# Reading a minibinder's interface with ribosomal protein uL13

The starting design is an 86-residue minibinder that lays two helices against the target, large ribosomal subunit protein uL13.

Target sequence: MSTYTPKAGDVTRTWHVIDATDVVLGRLAVQAANLLRGKHKPTFAPHVDGGDFVVIINAEKVAISGNKREGKFLYHHSGHPGGLKSRSVGEVLDKNPDRLVEKAIVGMLPKNKLGRAISSKLKVYAGPNHPHAAQQPVPFEIKQVAQ

Starting binder sequence: DESEFIYELFYFLKDNLKEAYEDLKEEEELSKEEKLQQLENFFNFVIDLFKEEAEERGLEDSEEYLEAKEKLREQYEEYEEEIKNQ

The predicted pose of the binder on its target:
Amino acid sequence: MSTYTPKAGDVTRTWHVIDATDVVLGRLAVQAANLLRGKHKPTFAPHVDGGDFVVIINAEKVAISGNKREGKFLYHHSGHPGGLKSRSVGEVLDKNPDRLVEKAIVGMLPKNKLGRAISSKLKVYAGPNHPHAAQQPVPFEIKQVAQ
Amino acid sequence: DESEFIYELFYFLKDNLKEAYEDLKEEEELSKEEKLQQLENFFNFVIDLFKEEAEERGLEDSEEYLEAKEKLREQYEEYEEEIKNQ
């Protein structure tokens, strides 16, 4: 049997893996959404789910933008009796970092049936490991803003 | 201390909105309409997060939160206008 070819403009999907370590959440969301929508492909059509799969790893290490000053966040866990203030933004990020990153990326997508189909190709993991090795995901590097 | 939380979260959200805008502005493969839609969607995420965290802490009626929320909206509207004028 010859290769089965879906209708018009065969959709060939690549898997990408993005390491979120020190990546600003807003930049991560824009770049991941573009891959999911297939905007980088010459066959892109706005009404067709022609995009790629995106795996995000290390969501727990996403950058705290705008104020990446001293790292006292971890210091207060190490022994001060009862008084050390928690970083409030760090607490927001620590709650469910995979969910936070997922919401930011999915938020970029259309709010309809197509957008829900596109969002199903997003896989977000808090730590460095993911179960998609068989899909041979290709690293996608997001350029960071210079210091 | 409660004001400190509001200001820290505000600056975090403000910077993320700026970075999303800067990436969208430079995205040559997106139409103007798509850039505007993505910016609006990200702004809604930002506002929803700010609201959830403020409500969790009982700060949703504080002047600090209400003022900061308005500043985020003003920033979004400036970015929206700049994309419209590309």

On the binder's first helix, Phe12 rests against the target's Ile64 and Val89, while Asn16 hydrogen-bonds to the backbone of target Leu25 and Gly26. The second helix presents Phe42 and Phe45 to a largely nonpolar surface, then a run of charged residues to the target's Glu91, Lys95 and Lys103.

All structures and outcomes here come from computation, with no affinity measured. Each variant mutates the reference, meaning the best binder so far, and is compared with it. The starting design is the first reference.

## Variant 1

Q: What does F42K do in the binder's second helix?

A: It is predicted to be very harmful. Phe42 lies against the target's Gly26, Ala29 and Met108, and with lysine the model finds no reliable way to place the binder. That patch offers no countercharge, so burying a lysine in place of a flat, nonpolar ring is probably costly.

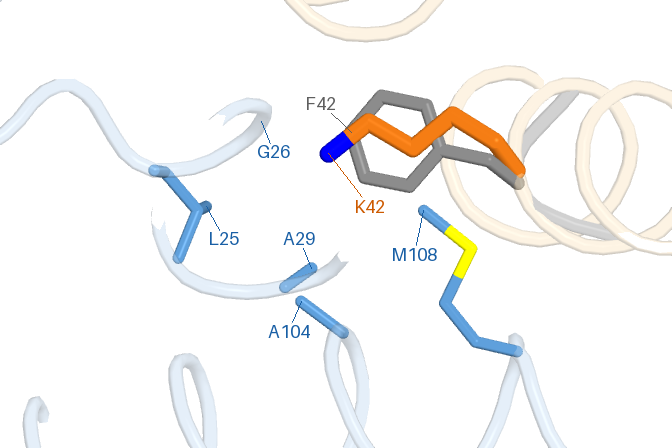
F42K, overlaid on the earlier design's pose near target Gly26, Ala29 and Met108, with the old side chain gray, the new one orange and target residues blue. These views use one predicted model apiece and draw its polar contacts as dashes; some don't hold up in repeat predictions, and the text doesn't count them.

## Variant 2

Q: How do F45Y, E52L and E56K fare together along the same helix?

A: The variant ranks far lower, and its binding position is uncertain. In the reference, Phe45 sits among the target's Leu25, Leu100, Lys103 and Ala104, while Glu52 and Glu56 form salt bridges with target Lys103 and Lys95. An added hydroxyl, a removed charge and a reversed charge could each hurt, and their effects cannot be separated here.

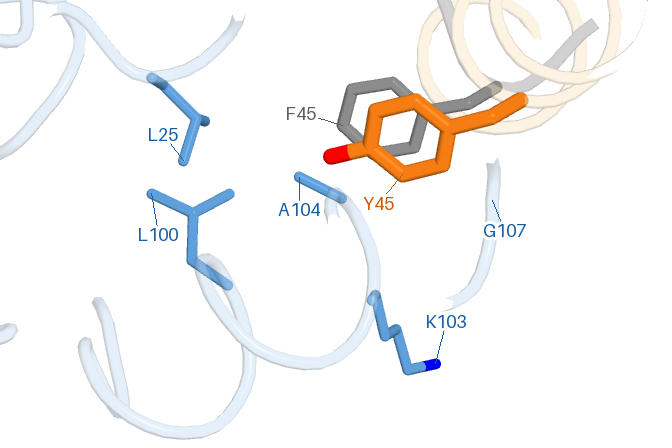
F45Y beside target Leu25, Leu100, Lys103 and Ala104.

## Variant 3

Q: What happens with F45M alone?

A: Predicted affinity decreases sharply, and no dependable arrangement of the complex emerges. Methionine is hydrophobic, but it is slimmer and more flexible than phenylalanine. The site around the target's Leu25 and Leu100 seems to need the ring's shape as well as its nonpolar character.

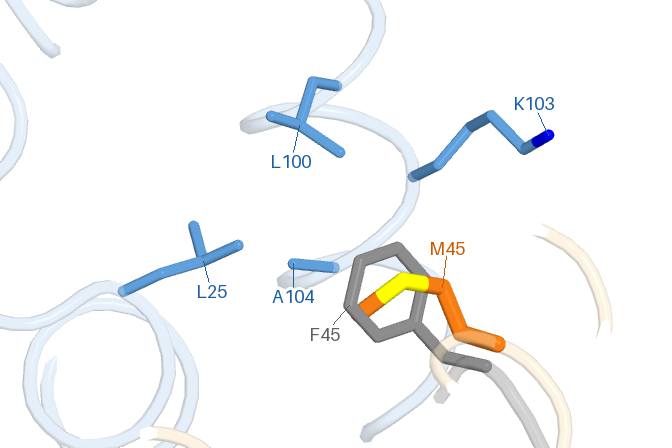
F45M among target Leu25, Leu100, Lys103 and Ala104.

## Variant 4

Q: What is the effect of F12L in the first helix?

A: The mutation is computed to be unfavorable. Phe12 touches both Ile64 and Val89 of the target, whereas leucine keeps only Ile64. Binder Glu8 also loses its hydrogen bond to target Ser88. Leucine may simply fit this spot poorly.

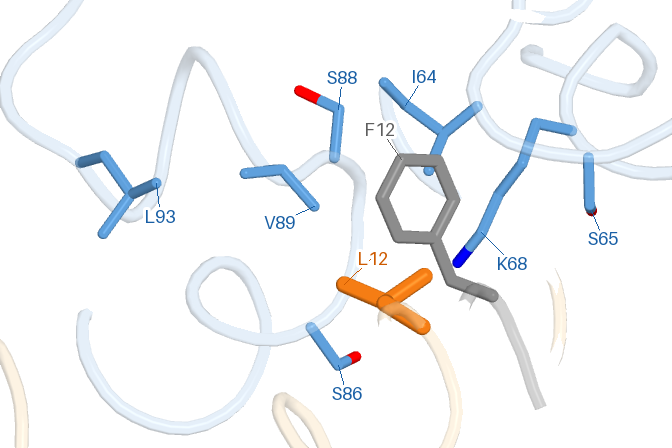
F12L near target Ile64, Ser88 and Val89.

## Variant 5

Q: What comes of combining F12Y, L30I and E52Q?

A: The set is predicted to be harmless, with no clear gain. Tyr12 keeps the ring's contacts and adds a hydrogen bond to the backbone of target Ala63. In the binder's loop, Ile30 settles against target Lys39, which leucine only grazes.

Meanwhile, Gln52 gives up the salt bridge to target Lys103, and binder Gln38 loses its hydrogen bond to target Asn34. Gains and losses may cancel, and the reference stays.

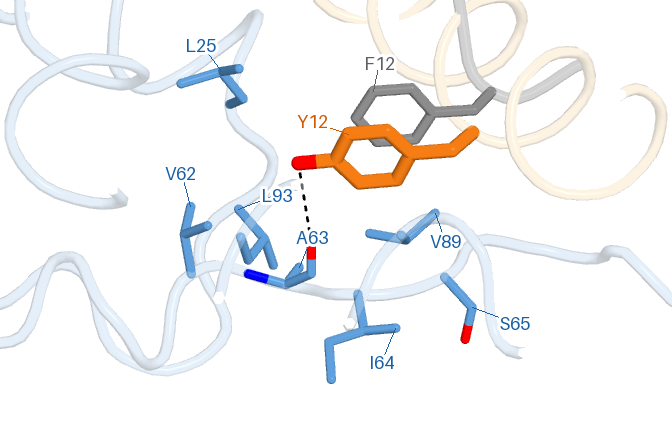
F12Y beside target Ala63, Ile64 and Val89.

## Variant 6

Q: How does E8D, which shortens an acidic side chain in the first helix, compare?

A: This binder is less likely to bind, by the model. Glu8 hydrogen-bonds to the target's Ser88, but aspartate only brushes target Val89. The bond from binder Gln38 to target Asn34 also disappears. With the charge unchanged, lost reach is a plausible explanation.

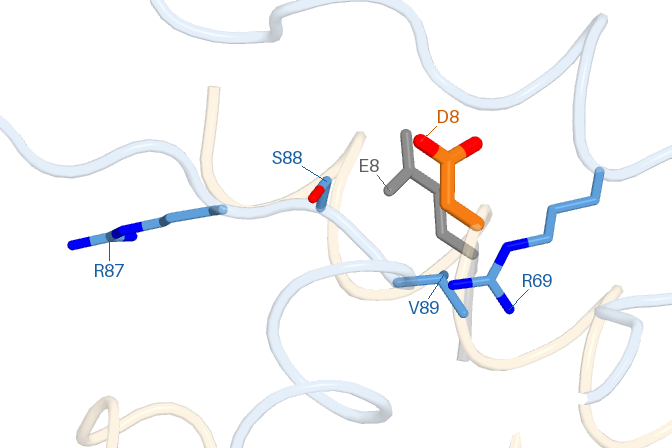
E8D near target Ser88 and Val89.

## Variant 7

Q: What does F12S do?

A: Predicted affinity stays about level. Serine, though small, still contacts the target's Ile64 and Val89. Binder Leu9 now meets Val89 too, and binder Asn16 gains a hydrogen bond to the Ile64 backbone, while Glu8 and Gln38 of the binder lose theirs.

Neighbors may be compensating for the missing ring. Since leucine fares worse than serine, size alone does not explain this position.

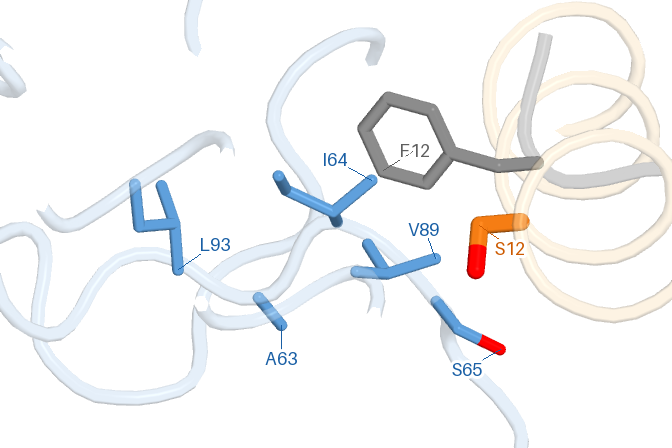
F12S beside target Ile64 and Val89.

## Variant 8

Q: How does the binder respond to E4D, F12Q and E29H?

A: Together they are computed to be strongly unfavorable, and the binder cannot be placed with confidence. In the reference, Glu4 and Glu29 only skim the target's Lys85 and Lys39. Phe12 has more contacts to lose, which makes its replacement a suspect. Yet polar serine is tolerated there, and no mutation is isolated, so the cause remains open.

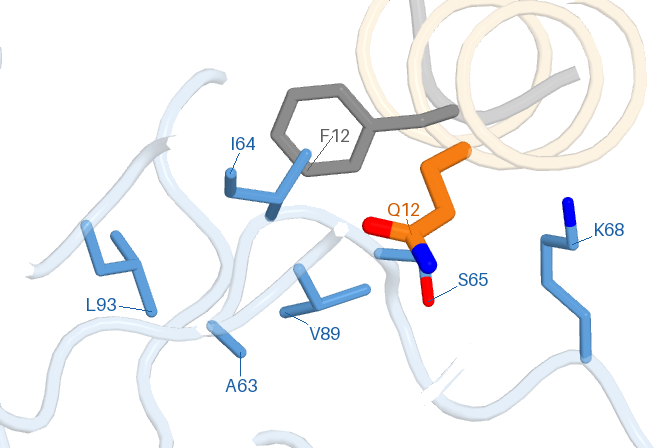
F12Q near target Ile64 and Val89.

## Variant 9

Q: What is the result of E52L by itself?

A: It ranks lower. Glu52 pairs with the target's Lys103, whereas leucine makes no lasting contact with the target. Binder Gln38 also loses its hydrogen bond, and binder Arg57 ends up close to the like charge of target Lys95.

The lost salt bridge probably matters. Variant 5 holds level without it, though, perhaps because glutamine remains polar or the accompanying mutations compensate.

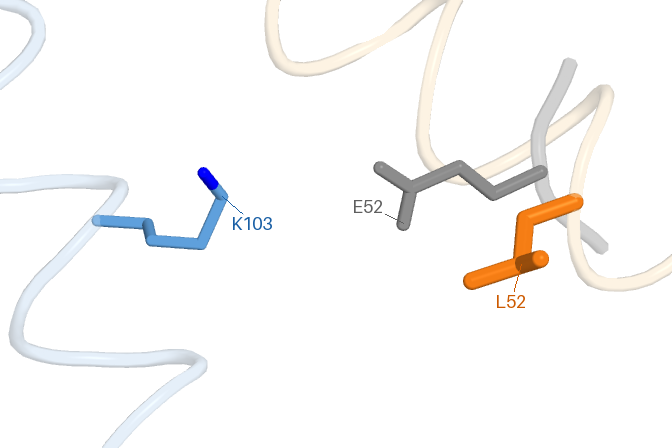
E52L opposite target Lys103.

## Variant 10

Q: Where do F5T, Q38F and E53Y leave the design?

A: Its ranking is essentially unchanged. Thr5 drops the first helix's ring contact with target Ser88, and binder Glu8 loses its bond to that serine. On the second helix, Phe38 trades a hydrogen bond to target Asn34 for packing against target Arg37 and Met108. Tyr53 touches target Leu93 in place of Val92 and the Lys95 salt bridge. New packing may offset the losses, but the individual effects are unknown.

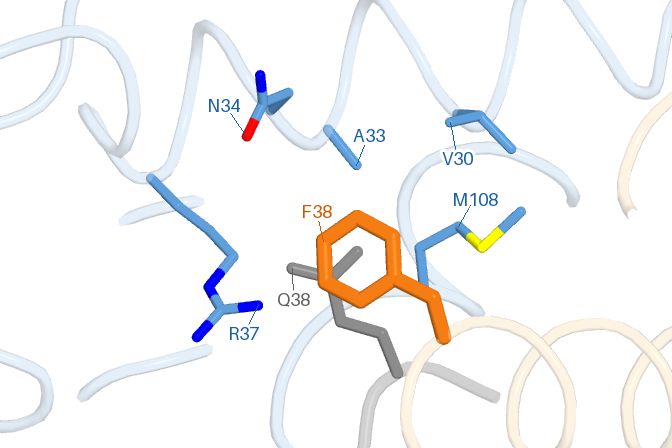
Q38F near target Asn34, Arg37 and Met108.

## Variant 11

Q: What does Q38M do on its own?

A: Predicted affinity increases. The binder exchanges glutamine's hydrogen bond to target Asn34 for methionine's contact with target Met108. That bond vanishes in several earlier variants, so it may be fragile. A flexible, nonpolar side chain plausibly extends the hydrophobic patch beside binder Phe42. Q38M is carried forward in the new reference.

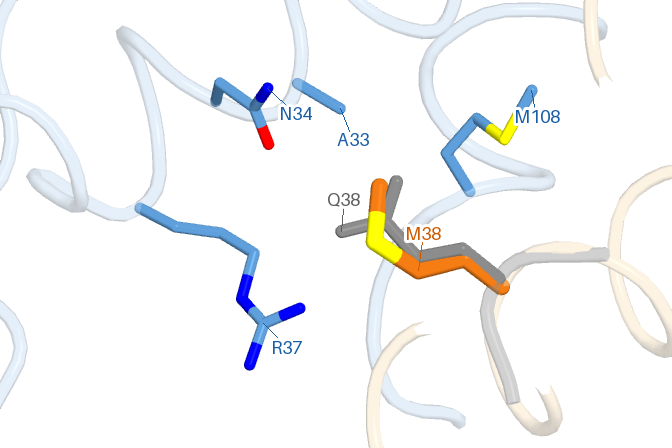
Q38M near target Asn34 and Met108.

## Variant 12

Q: What follows from M38K at the same position?

A: The variant is much less likely to bind, by the model. Lysine still lies against target Met108 and even hydrogen-bonds to its backbone, but binder Phe42 loses contact with target Ala29. A positive charge beside a nonpolar patch and the target's Arg37 may cost more than the new bond repays. Met38 is retained.

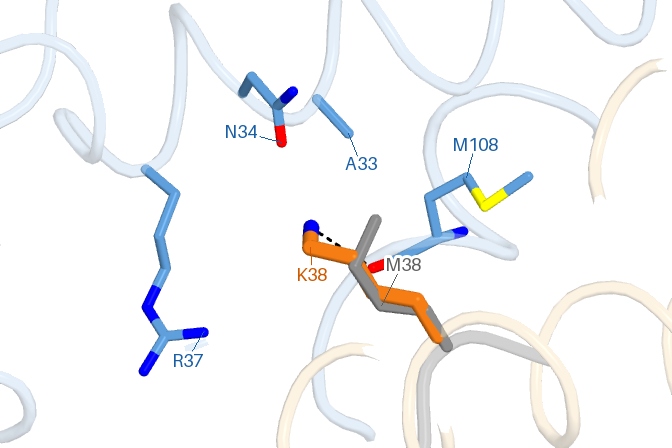
M38K near target Arg37 and Met108.

## Variant 13

Q: How does E29Q in the binder's loop fare?

A: It is predicted to be harmless, though no better. In the current reference, residue 29 makes a backbone hydrogen bond with target Lys39, while the glutamine version makes only glancing contact. Neither that bond nor the negative charge appears decisive, and the mutation is not kept.

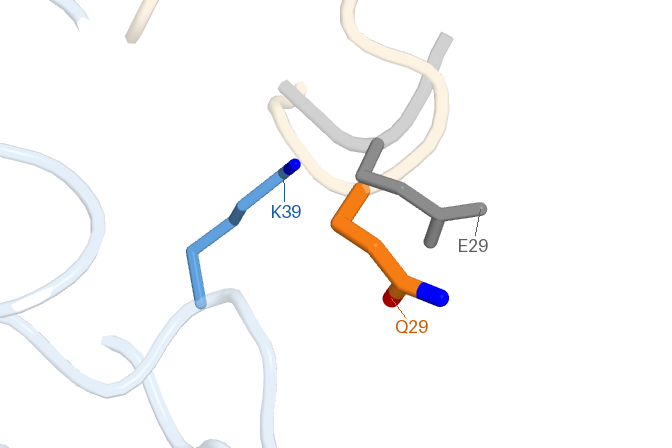
E29Q beside target Lys39.

## Variant 14

Q: What is the effect of F12W?

A: It is predicted to be very helpful. Tryptophan keeps the contacts with target Ile64 and Val89, reaches Leu93, and hydrogen-bonds to the Ala63 backbone. Binder Tyr7 gains contact with target Leu74, and binder Glu8 engages target Ser88 more fully. The salt bridge from binder Glu19 to target Arg27 is lost, as is a bond from binder Asn41 to the target's backbone.

Tyrosine also bonds to Ala63, in a variant with no net gain, so the advantage may come from pairing that bond with a broader ring. This variant, carrying Trp12 and Met38, becomes the reference.

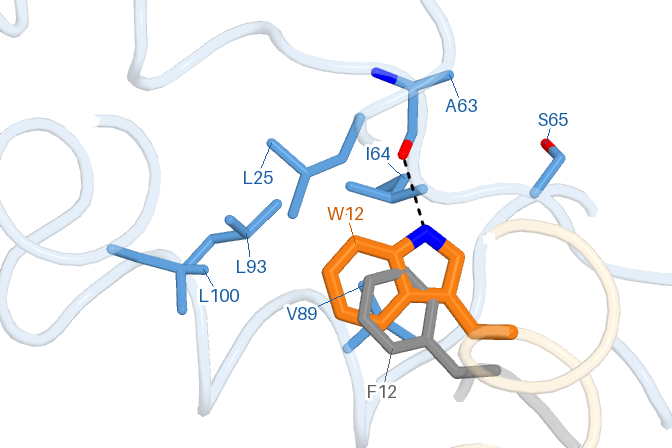
F12W among target Ala63, Ile64, Val89 and Leu93.

## Variant 15

Q: What happens when E4S, W12V and F45I are combined?

A: Predicted affinity decreases steeply, with no trustworthy placement of the binder. Glu4 is only marginally in contact with target Ser88, but Trp12 and Phe45 each cover a hydrophobic site. Branched aliphatic side chains probably cannot fill the same space, and valine's cannot bond to target Ala63. How much each mutation contributes is unresolved.

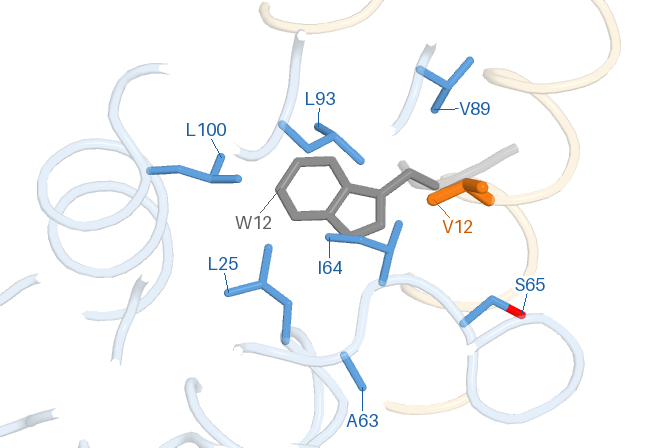
W12V near target Ala63, Ile64, Val89 and Leu93.

## Variant 16

Q: How do E4D, F45M and E53L perform together?

A: The combination ranks far lower. Asp4, like glutamate, hardly meets target Ser88. Met45 keeps the target's Lys103 and Ala104 but loses Leu25 and Leu100. Leu53 stays against target Val92 without the salt bridge to Lys95.

Elsewhere, some polar contacts form, while binder Tyr7 and Tyr11 leave target Leu74. The result agrees with F45M alone in variant 3, although the other mutations may contribute.

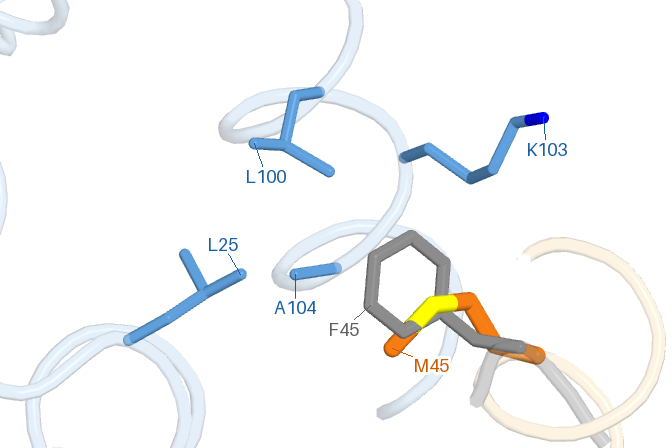
F45M among target Leu25, Leu100, Lys103 and Ala104.

## Variant 17

Q: What do F5Q, D23A and E29Q do as a set?

A: They are computed to be favorable. Gln5 only grazes target Arg87 and Ser88, and binder Leu9 now rests on that serine. Ala23 keeps its contact with target Arg27 and Val30, but gives up aspartate's salt bridge to Arg27 and hydrogen bond to Gln31. Binder Glu19 regains its own bridge to Arg27.

Gln29 makes a backbone hydrogen bond with target Lys39, and binder Trp12 reaches target Val92. The first helix may be seated better, but no single mutation can take the credit. All three are kept.

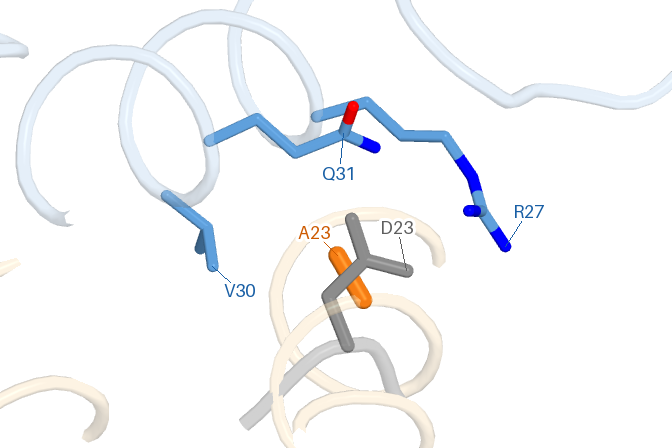
D23A beside target Arg27, Val30 and Gln31.

## The final design

Variant 17 is the best overall, carrying F5Q, F12W, D23A, E29Q and Q38M. It ranks far higher than the start, and its interface is predicted with confidence.

Final binder sequence: DESEQIYELFYWLKDNLKEAYEALKEEEQLSKEEKLQMLENFFNFVIDLFKEEAEERGLEDSEEYLEAKEKLREQYEEYEEEIKNQ

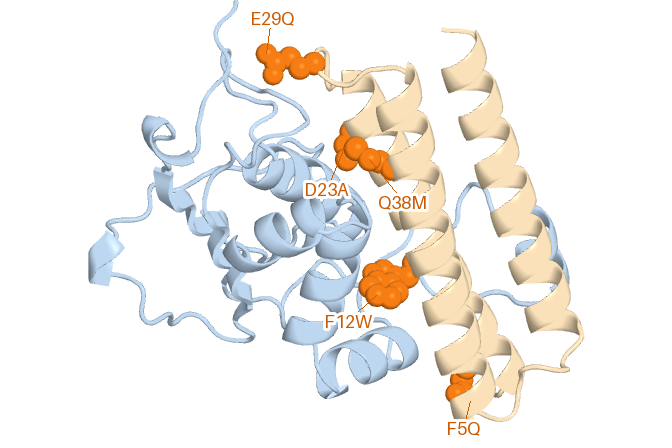
The whole final complex, with the target pale blue, the binder pale orange and side chains that differ from the start as orange spheres.

## What this target wants

The predictions favor a nonpolar core on the binder's second helix: Phe42 against target Gly26, Ala29 and Met108, Phe45 against target Leu25 and Leu100, and Met38 against target Met108. On the first helix they favor Trp12, which combines broad packing around target Ile64 and Val89 with a bond to the target's backbone.

Around this core, they favor a glutamate at binder position 8, long enough to reach target Ser88, and Glu52 opposite target Lys103. Binder Glu53 and Glu56 keep their bridges to target Lys95, though neither is tested alone. Binder positions 5, 23 and 29 appear more forgiving.

The predictions argue against lysine at binder positions 38 and 42, leucine at 12 and 52, and aspartate at 8. Replacing Phe45 also looks risky, since every variant that does so ranks far lower.